# Minibinder variants against a XerD-like recombinase

The target is the Tyr recombinase domain of a XerD-like tyrosine recombinase from Streptococcus suis.

Target sequence: SVKKKLEREDLTLLFQESPWLEGQLIALLIAYLGLTPSEIAELTSQQVNLDFQVLTVEKGGAKRVLTLPKELIPYMESHLSGRYVFDKKGQTYSRQWFFNRLTEFVQSIGKPDWTAQKLREQYILKQIDEGKSLDQIAKQLGLKTSMSLEKFR

Starting binder: MTKKQMYDWLSNQIKGMTKEEALEFMERALKAATKKWTDRKELKDLIEVLQELADKYLGGIGDKLKRALKEIKKEVEKGGNKAEEIFKSYFPNV

The predicted pose of the binder on its target:
């Protein structure tokens, strides 16, 4: 079958004003930092420091450090008061909750096909377009190798 | 942030990191501070915290960072505004 080239989306649409603030932040964390919904669910407020513009992510007992783009700071500020960034009275929300919040937001900006997978693919494409090597991108995603990224070449 | 808050947060984040990961983390924190922070006392405090953590946790792979911290500290102490320029001279790819 014919290989389908992945299209670059206009990710600035993620910054449109919307009442679905949780879904908006979820979409931004995926598209601009490459986080999975599982990593977002477990993200604690203490892993984020706005003054240093850094965010640490834990996956399988390993930590990685990501630079928090300054554009995301206004969206993060209101989500750092609890134990988790997305805090359910000290506990995490379910995977279905994250799916529903993301779906609400992307539908509200006219992009119902912008799933978590699609947005993470857009993160990868953006890193490639910025000149990052596949090994650098694998490190940013918390992957042990860049083998799964070869298809984005 | 107070100096104690800086130390506590930074040291907590580097727990479980390799020396290479901790070095990268400290470089990113220093980059943000030299670019964004206007408060000379906070920047000096961060430099001193990073010097202590580098001595404690990095050994020889931290030598370049330690040299950069020393030079940036001198710039800050004399009231200069070249901290970001000095950072970039040591870490052009960060």
């Amino acid at each position: 079958s014919v290989k389908k080239k992945l299209e670059r989306e206009d990710l600035t649409l993620l910054f449109q004003e919307s009442p679905w603030l949780e879904g908006q932040l979820i979409a931004l964390l995926i598209a601009y930092l490459g986080l999975t919904p599982s990593e977002i669910a477990e993200l604690t407020s203490q892993q984020v420091n706005l003054d240093f513009q850094v965010l640490t992510v834990e996956k399988g007992g390993a930590k990685r450090v990501l630079t928090l783009p300054k554009e995301l700071i206004p969206y993060m500020e209101s989500h750092l008061s609890g134990r988790y960034v997305f805090d359910k009275k000290g506990q995490t929300y379910s995977r279905q909750w994250f799916f529903n919040r993301l779906t609400e937001f992307v539908q509200s900006i006219g992009k119902p096909d912008w799933t978590a997978q699609k947005l993470r693919e857009q993160y990868i494409l953006k890193q490639i377009d910025e000149g990052k090597s596949l090994d650098q991108i694998a490190k940013q995603l918390g992957l042990k190798t860049s083998m799964s990224l070869e298809k984005f070449r | 942030m107070t100096k104690k808050q800086m130390y506590d947060w930074l040291s907590n984040q580097i727990k479980g990191m390799t020396k290479e990961e901790a070095l990268e983390f400290m470089e990113r924190a220093l980059k943000a501070a030299t670019k964004k922070w206007t408060d000379r006392k906070e920047l000096k405090d961060l430099i001193e915290v990073l010097q202590e953590l580098a001595d404690k946790y990095l050994g020889g792979i931290g030598d370049k960072l330690k040299r950069a911290l020393k030079e940036i500290k001198k710039e800050v102490e004399k009231g200069g505004n070249k901290a970001e320029e000095i950072f970039k001279s040591y870490f052009p790819n960060v």

Every structure and binding outcome here comes from computation, and none is measured.

## 1. A32T

The binder's A32, in helix 2, rests against F52 in a target loop. How would the predicted affinity of a variant differing only by A32T compare with the starting binder's?

It is higher, and this variant becomes the current lead. T32 keeps the contact with the target's F52, hydrogen-bonds to its backbone and reaches neighbouring Q53. Threonine probably suits this spot because it offers both a methyl for packing and a hydroxyl for bonding.

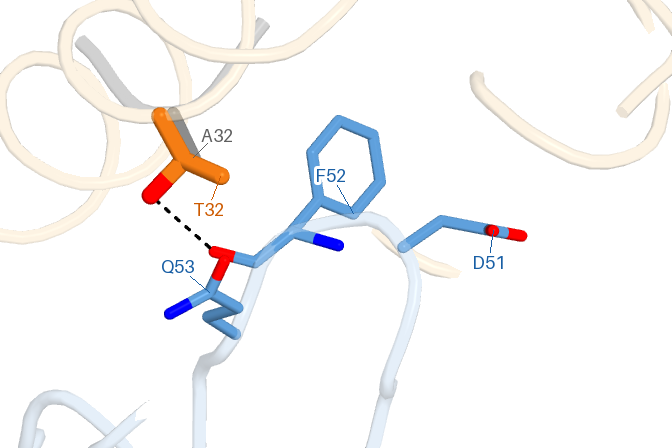
A32T, with the old side chain gray, the new one orange and the target's D51, F52 and Q53 blue. Dashes in these pictures mark polar contacts in a single prediction; a bond that most other predictions lack is treated as absent in the text.

## 2. R28W

In binder helix 2, R28 lies against the target's V65 and hydrogen-bonds to T67 on the same strand. Does R28W weaken or strengthen predicted binding?

It weakens it greatly. W28 bonds to and presses against the target's T67 but loses V65. A rigid ring may follow this strand less well than a flexible chain.

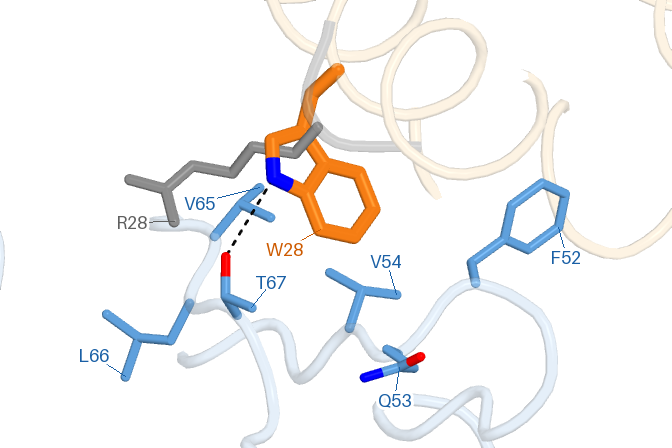
R28W beside the target's V54, V65, L66 and T67.

## 3. E24Q

The binder's E24, in helix 2, forms a salt bridge with the target's K139. Does E24Q leave modelled binding better or worse than the current lead's?

Worse. Q24 finds no lasting contact with the target. Glutamine is similar in size but neutral, so the likely cost is losing the charge pair with nothing in return.

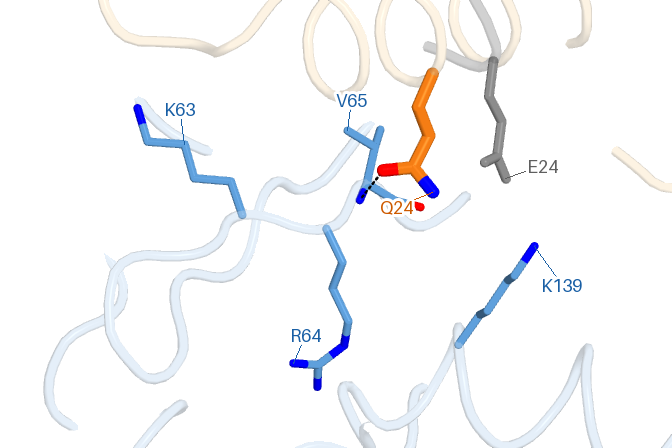
E24Q with the target's K63, R64, V65 and K139.

## 4. F25L

F25, in binder helix 2, covers the target's strand residues V54, T56 and V65. Does F25L push predicted affinity up or down?

Up, by a wide margin, and the edit joins the current lead. L25 touches only V65 of that patch, but the binder's M6, M17 and E21 now meet the target's F52, T56 and K63, respectively. The smaller side chain probably lets its neighbours settle closer.

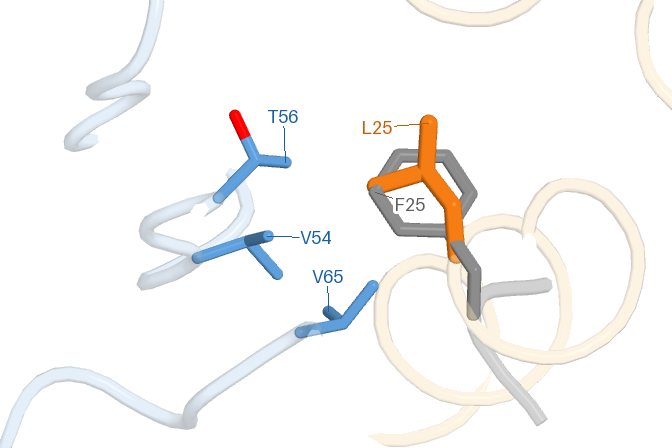
F25L against the target's V54, T56 and V65.

## 5. K36N

K36, in binder helix 2, holds its positive charge near that of the target's K70. Does K36N leave predicted affinity intact?

Yes, it is about the same, and the current lead keeps K36. N36 removes the like-charge pairing and hydrogen-bonds to the target's Q53. The contacts do not explain why this brings no gain.

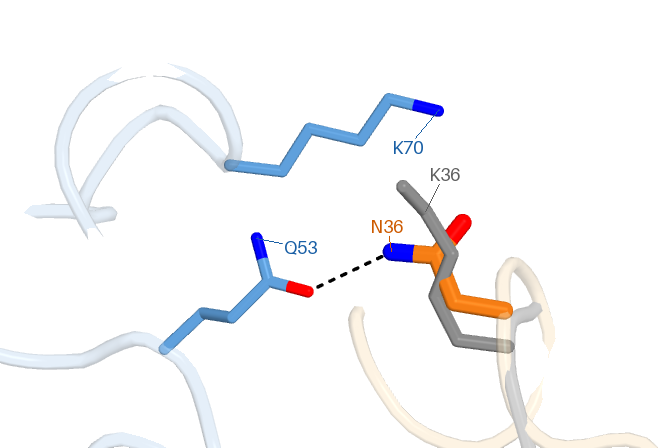
K36N near the target's Q53 and K70.

## 6. M1N+E21D+A29Y

The binder's loop residue M1 touches the target's D51 and F52. In helix 2, E21 contacts the target's K63 and bonds to its backbone, while A29 meets the target's F52. How would computed affinity with M1N+E21D+A29Y compare with the current lead's?

It is far lower, and the variant cannot be placed reliably on the target. Tyrosine may crowd the target's F52, but the effects of these edits cannot be separated.

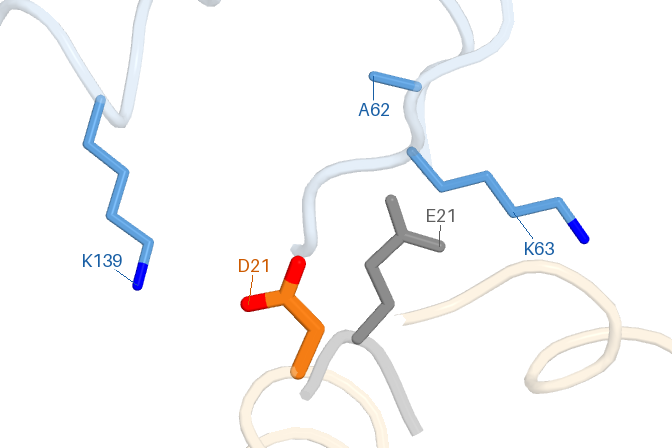
E21D with the target's A62, K63 and K139.

## 7. L46D

From helix 3, the binder's L46 leans on the target's F52. Does L46D weaken or strengthen modelled binding?

It weakens it. D46 only grazes that ring, the binder's M1 and W9 lose it, and the binder's Q13 loses its hydrogen bond to the target's T56. A charged group likely disturbs the nonpolar pocket around the ring.

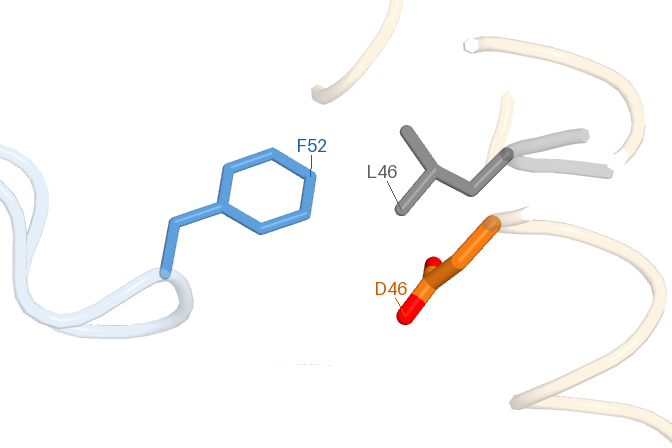
L46D beside the target's F52.

## 8. L25G

The binder's L25 sits against the target's V65. Is predicted binding better or worse with L25G than in the current lead?

Much worse, and no dependable bound arrangement emerges. Glycine removes the side chain and tends to loosen helices, either of which could explain the loss.

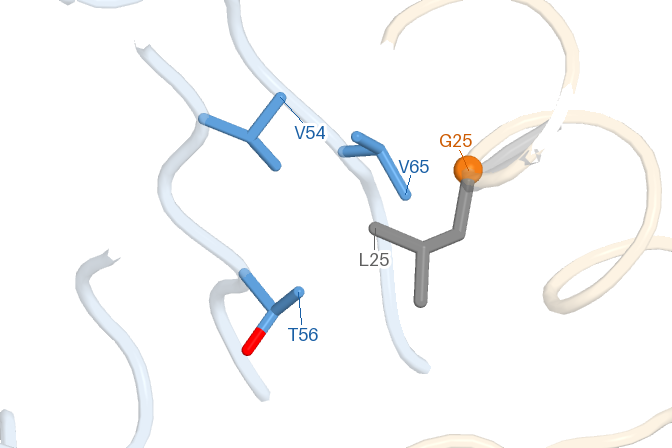
L25G laid onto the earlier design's pose, with the target's V54, T56 and V65.

## 9. Q13N+E24L+K36E

Q13, in binder helix 1, hydrogen-bonds to the target's T56 and Q46 backbone. The binder's E24 touches the target's V65 and pairs with its K139, while the binder's K36 lies near the target's K70. Does Q13N+E24L+K36E move expected affinity up or down?

Up, and all three edits enter the current lead. N13 keeps those hydrogen bonds, fits against the target's T56 and adds a backbone bond to its K63. L24 retains the target's V65 but gives up the salt bridge. E36 bonds to the target's Q53 and forms a salt bridge with its K70. Turning repulsion into attraction plausibly helps, though no edit can be credited alone.

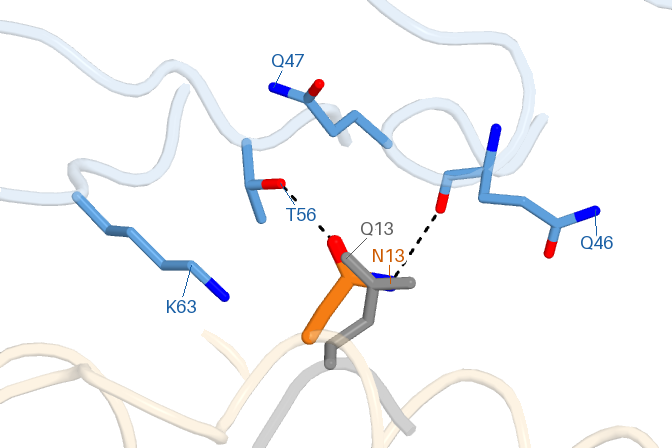
Q13N among the target's Q46, Q47, T56 and K63.

## 10. W9A+M17S+T32V

W9, in binder helix 1, bonds to the target backbone at Q46 and V48 and lies across V48, N49, F52 and V54. The binder's loop residue M17 touches the target's T56 and K63, and its T32 holds the target's F52 and Q53. Does predicted affinity survive W9A+M17S+T32V intact?

No, it drops sharply. A9 and S17 hardly reach the target, and V32 keeps only the target's Q53, having no hydroxyl for the backbone bond. The lost packing and hydrogen bonds probably both contribute.

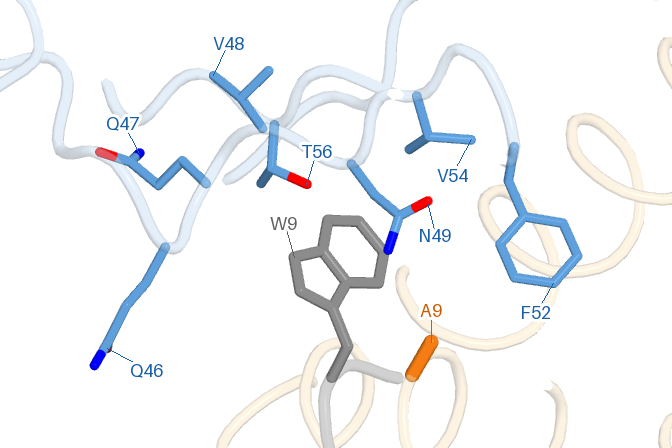
W9A with the target's Q46, V48, N49, F52 and V54.

## 11. W9L

Suppose the only edit is W9L, replacing the binder ring that spans the target's V48, N49, F52 and V54. How would predicted affinity compare with the current lead's?

It is much lower. L9 reaches just the target's N49 and F52, and the backbone bonds disappear. Being hydrophobic is apparently not enough here: tryptophan also supplies a broad face and a hydrogen-bond donor.

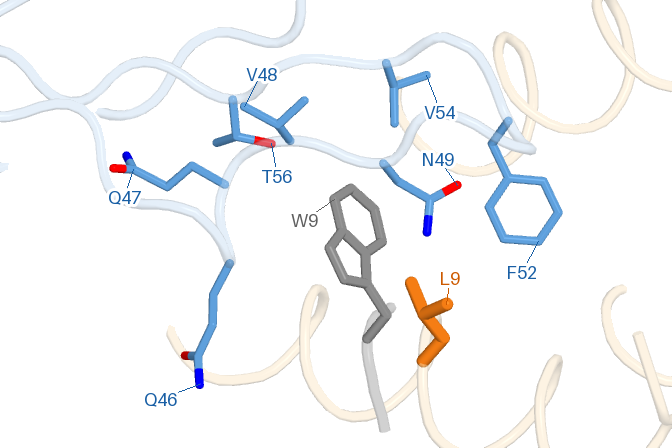
W9L beside the target's Q46, V48, N49, F52 and V54.

## 12. R28M

The binder's R28 now touches the target's V54 and bonds to its T67. Does R28M weaken or strengthen computed binding?

Neither; it holds steady, and R28 stays. M28 lies along the target's V54, V65, L66 and T67, so wider packing by a flexible chain may offset the lost hydrogen bond.

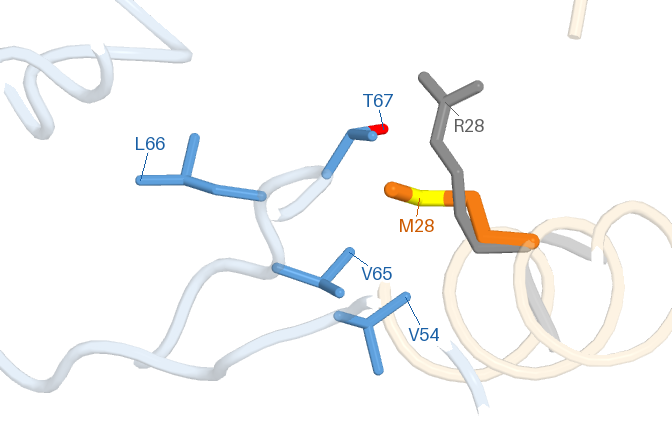
R28M with the target's V54, V65, L66 and T67.

## 13. L46V

The binder's L46 borders the target's F52. Does L46V leave predicted binding better or worse?

It looks about equal, and the current lead is unchanged. V46 still touches the ring. Taken with L46D, this suggests that nonpolar character matters more here than exact size.

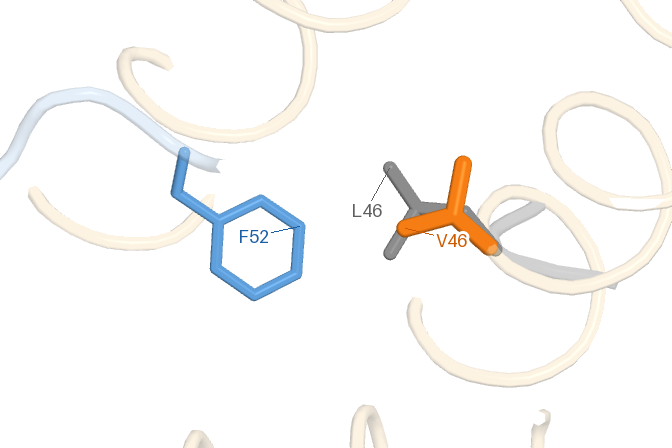
L46V next to the target's F52.

## 14. M17E+R28K+E36F

The binder's M17 touches the target's T56 and K63, R28 meets the target's V54 and T67, and E36 bonds to the target's Q53 and K70. Does M17E+R28K+E36F send modelled affinity up or down?

Down. E17 loses the target's T56, and F36 rests on the target's Q53 with no salt bridge. K28 preserves arginine's contacts, so the other edits seem likelier causes, though neither is tested alone.

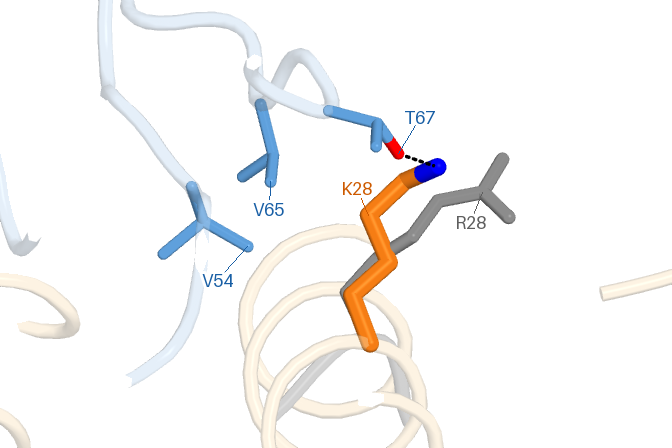
R28K beside the target's V54, V65 and T67.

## 15. L25F

In the current lead, L25 contacts the target's V54 and V65. Does L25F leave predicted affinity intact?

No, it falls steeply. F25 also reaches the target's T56, but the binder's N13 loses its hold on that residue, and W9 loses its bond to the target's V48 backbone. The larger ring probably nudges helix 1 out of place.

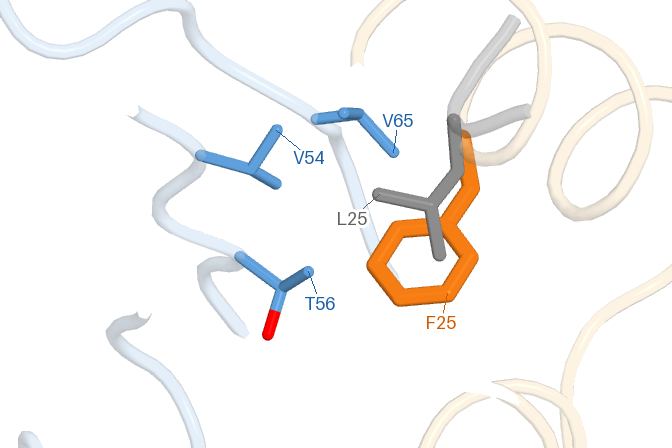
L25F against the target's V54, T56 and V65.

## 16. K15D

The binder's loop residue K15 hydrogen-bonds through its backbone to the target's K63. How would expected affinity compare if only K15D were added?

It is roughly unchanged, and the edit is not kept. D15 makes the same bond, which probably depends little on the side chain.

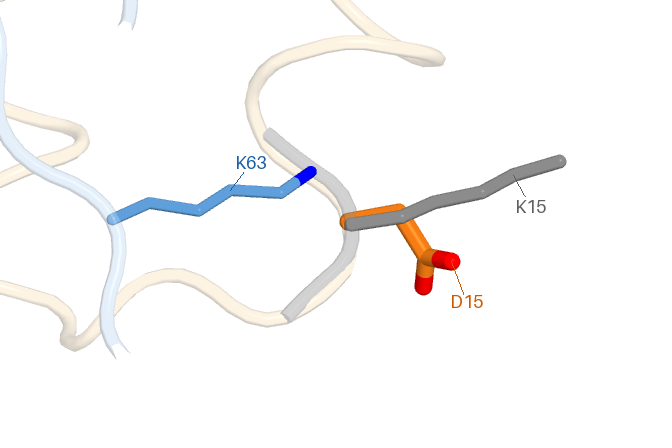
K15D near the target's K63.

## 17. A29L

A29, in binder helix 2, sets its methyl against the target's F52. Does A29L weaken or strengthen predicted binding?

It weakens it greatly. L29 adds contact with the target's V54, but the binder's W9 and L10 lose the target's V48 and F52, respectively. Extra bulk likely displaces these neighbours, which would also fit the variant containing A29Y.

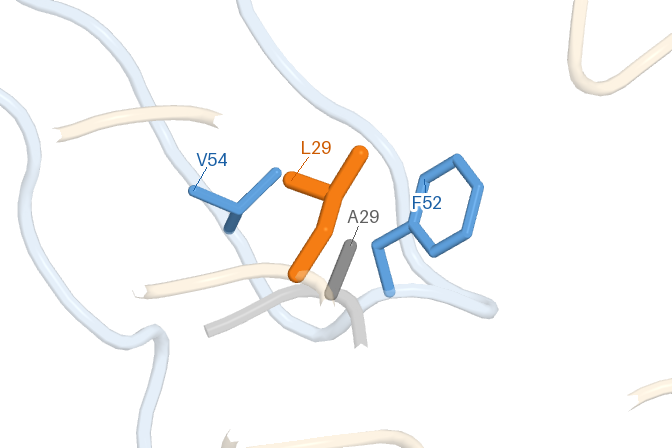
A29L with the target's F52 and V54.

## What does this target want from a binder?

The best design is variant 9, which carries Q13N+E24L+F25L+T32 in place of A32, along with K36E, and is predicted to bind far better than the start.

Final sequence: MTKKQMYDWLSNNIKGMTKEEALLLMERALKTATKEWTDRKELKDLIEVLQELADKYLGGIGDKLKRALKEIKKEVEKGGNKAEEIFKSYFPNV

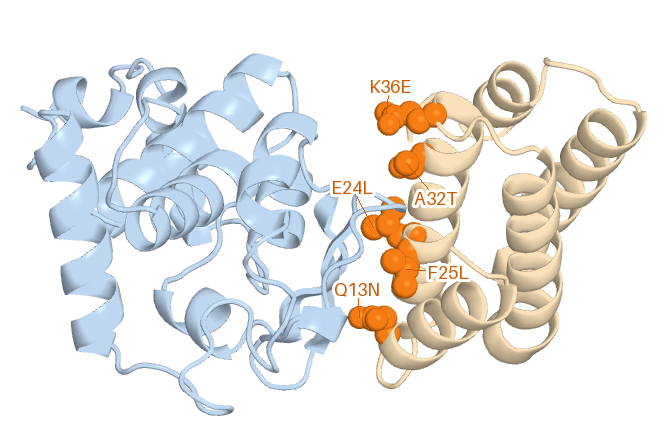
The whole final complex, with the target pale blue, the binder pale orange and side chains that differ from the start as orange spheres.

The predictions favor a snug nonpolar pocket around the target's F52, formed by the binder's M1, M6, W9, L10, A29, T32, W37 and L46. Within it they prefer tryptophan at 9 and threonine at 32, both of which also bond to the target backbone, a small alanine at 29, and leucine or valine at 46.

Against the target's strands, they favor leucine at binder position 25 and a flexible arginine or methionine at 28. The binder's N13, L24 and E36 are favored as a set, with the glutamate facing the target's K70, while binder position 15 tolerates a charge reversal.

The binder edits they disfavor are shrinking W9, adding bulk at 29, and placing phenylalanine or glycine at 25, tryptophan at 28, aspartate at 46 or glutamine in place of E24. A larger side chain that touches more of the target can still lower predicted affinity when its neighbours lose their hold.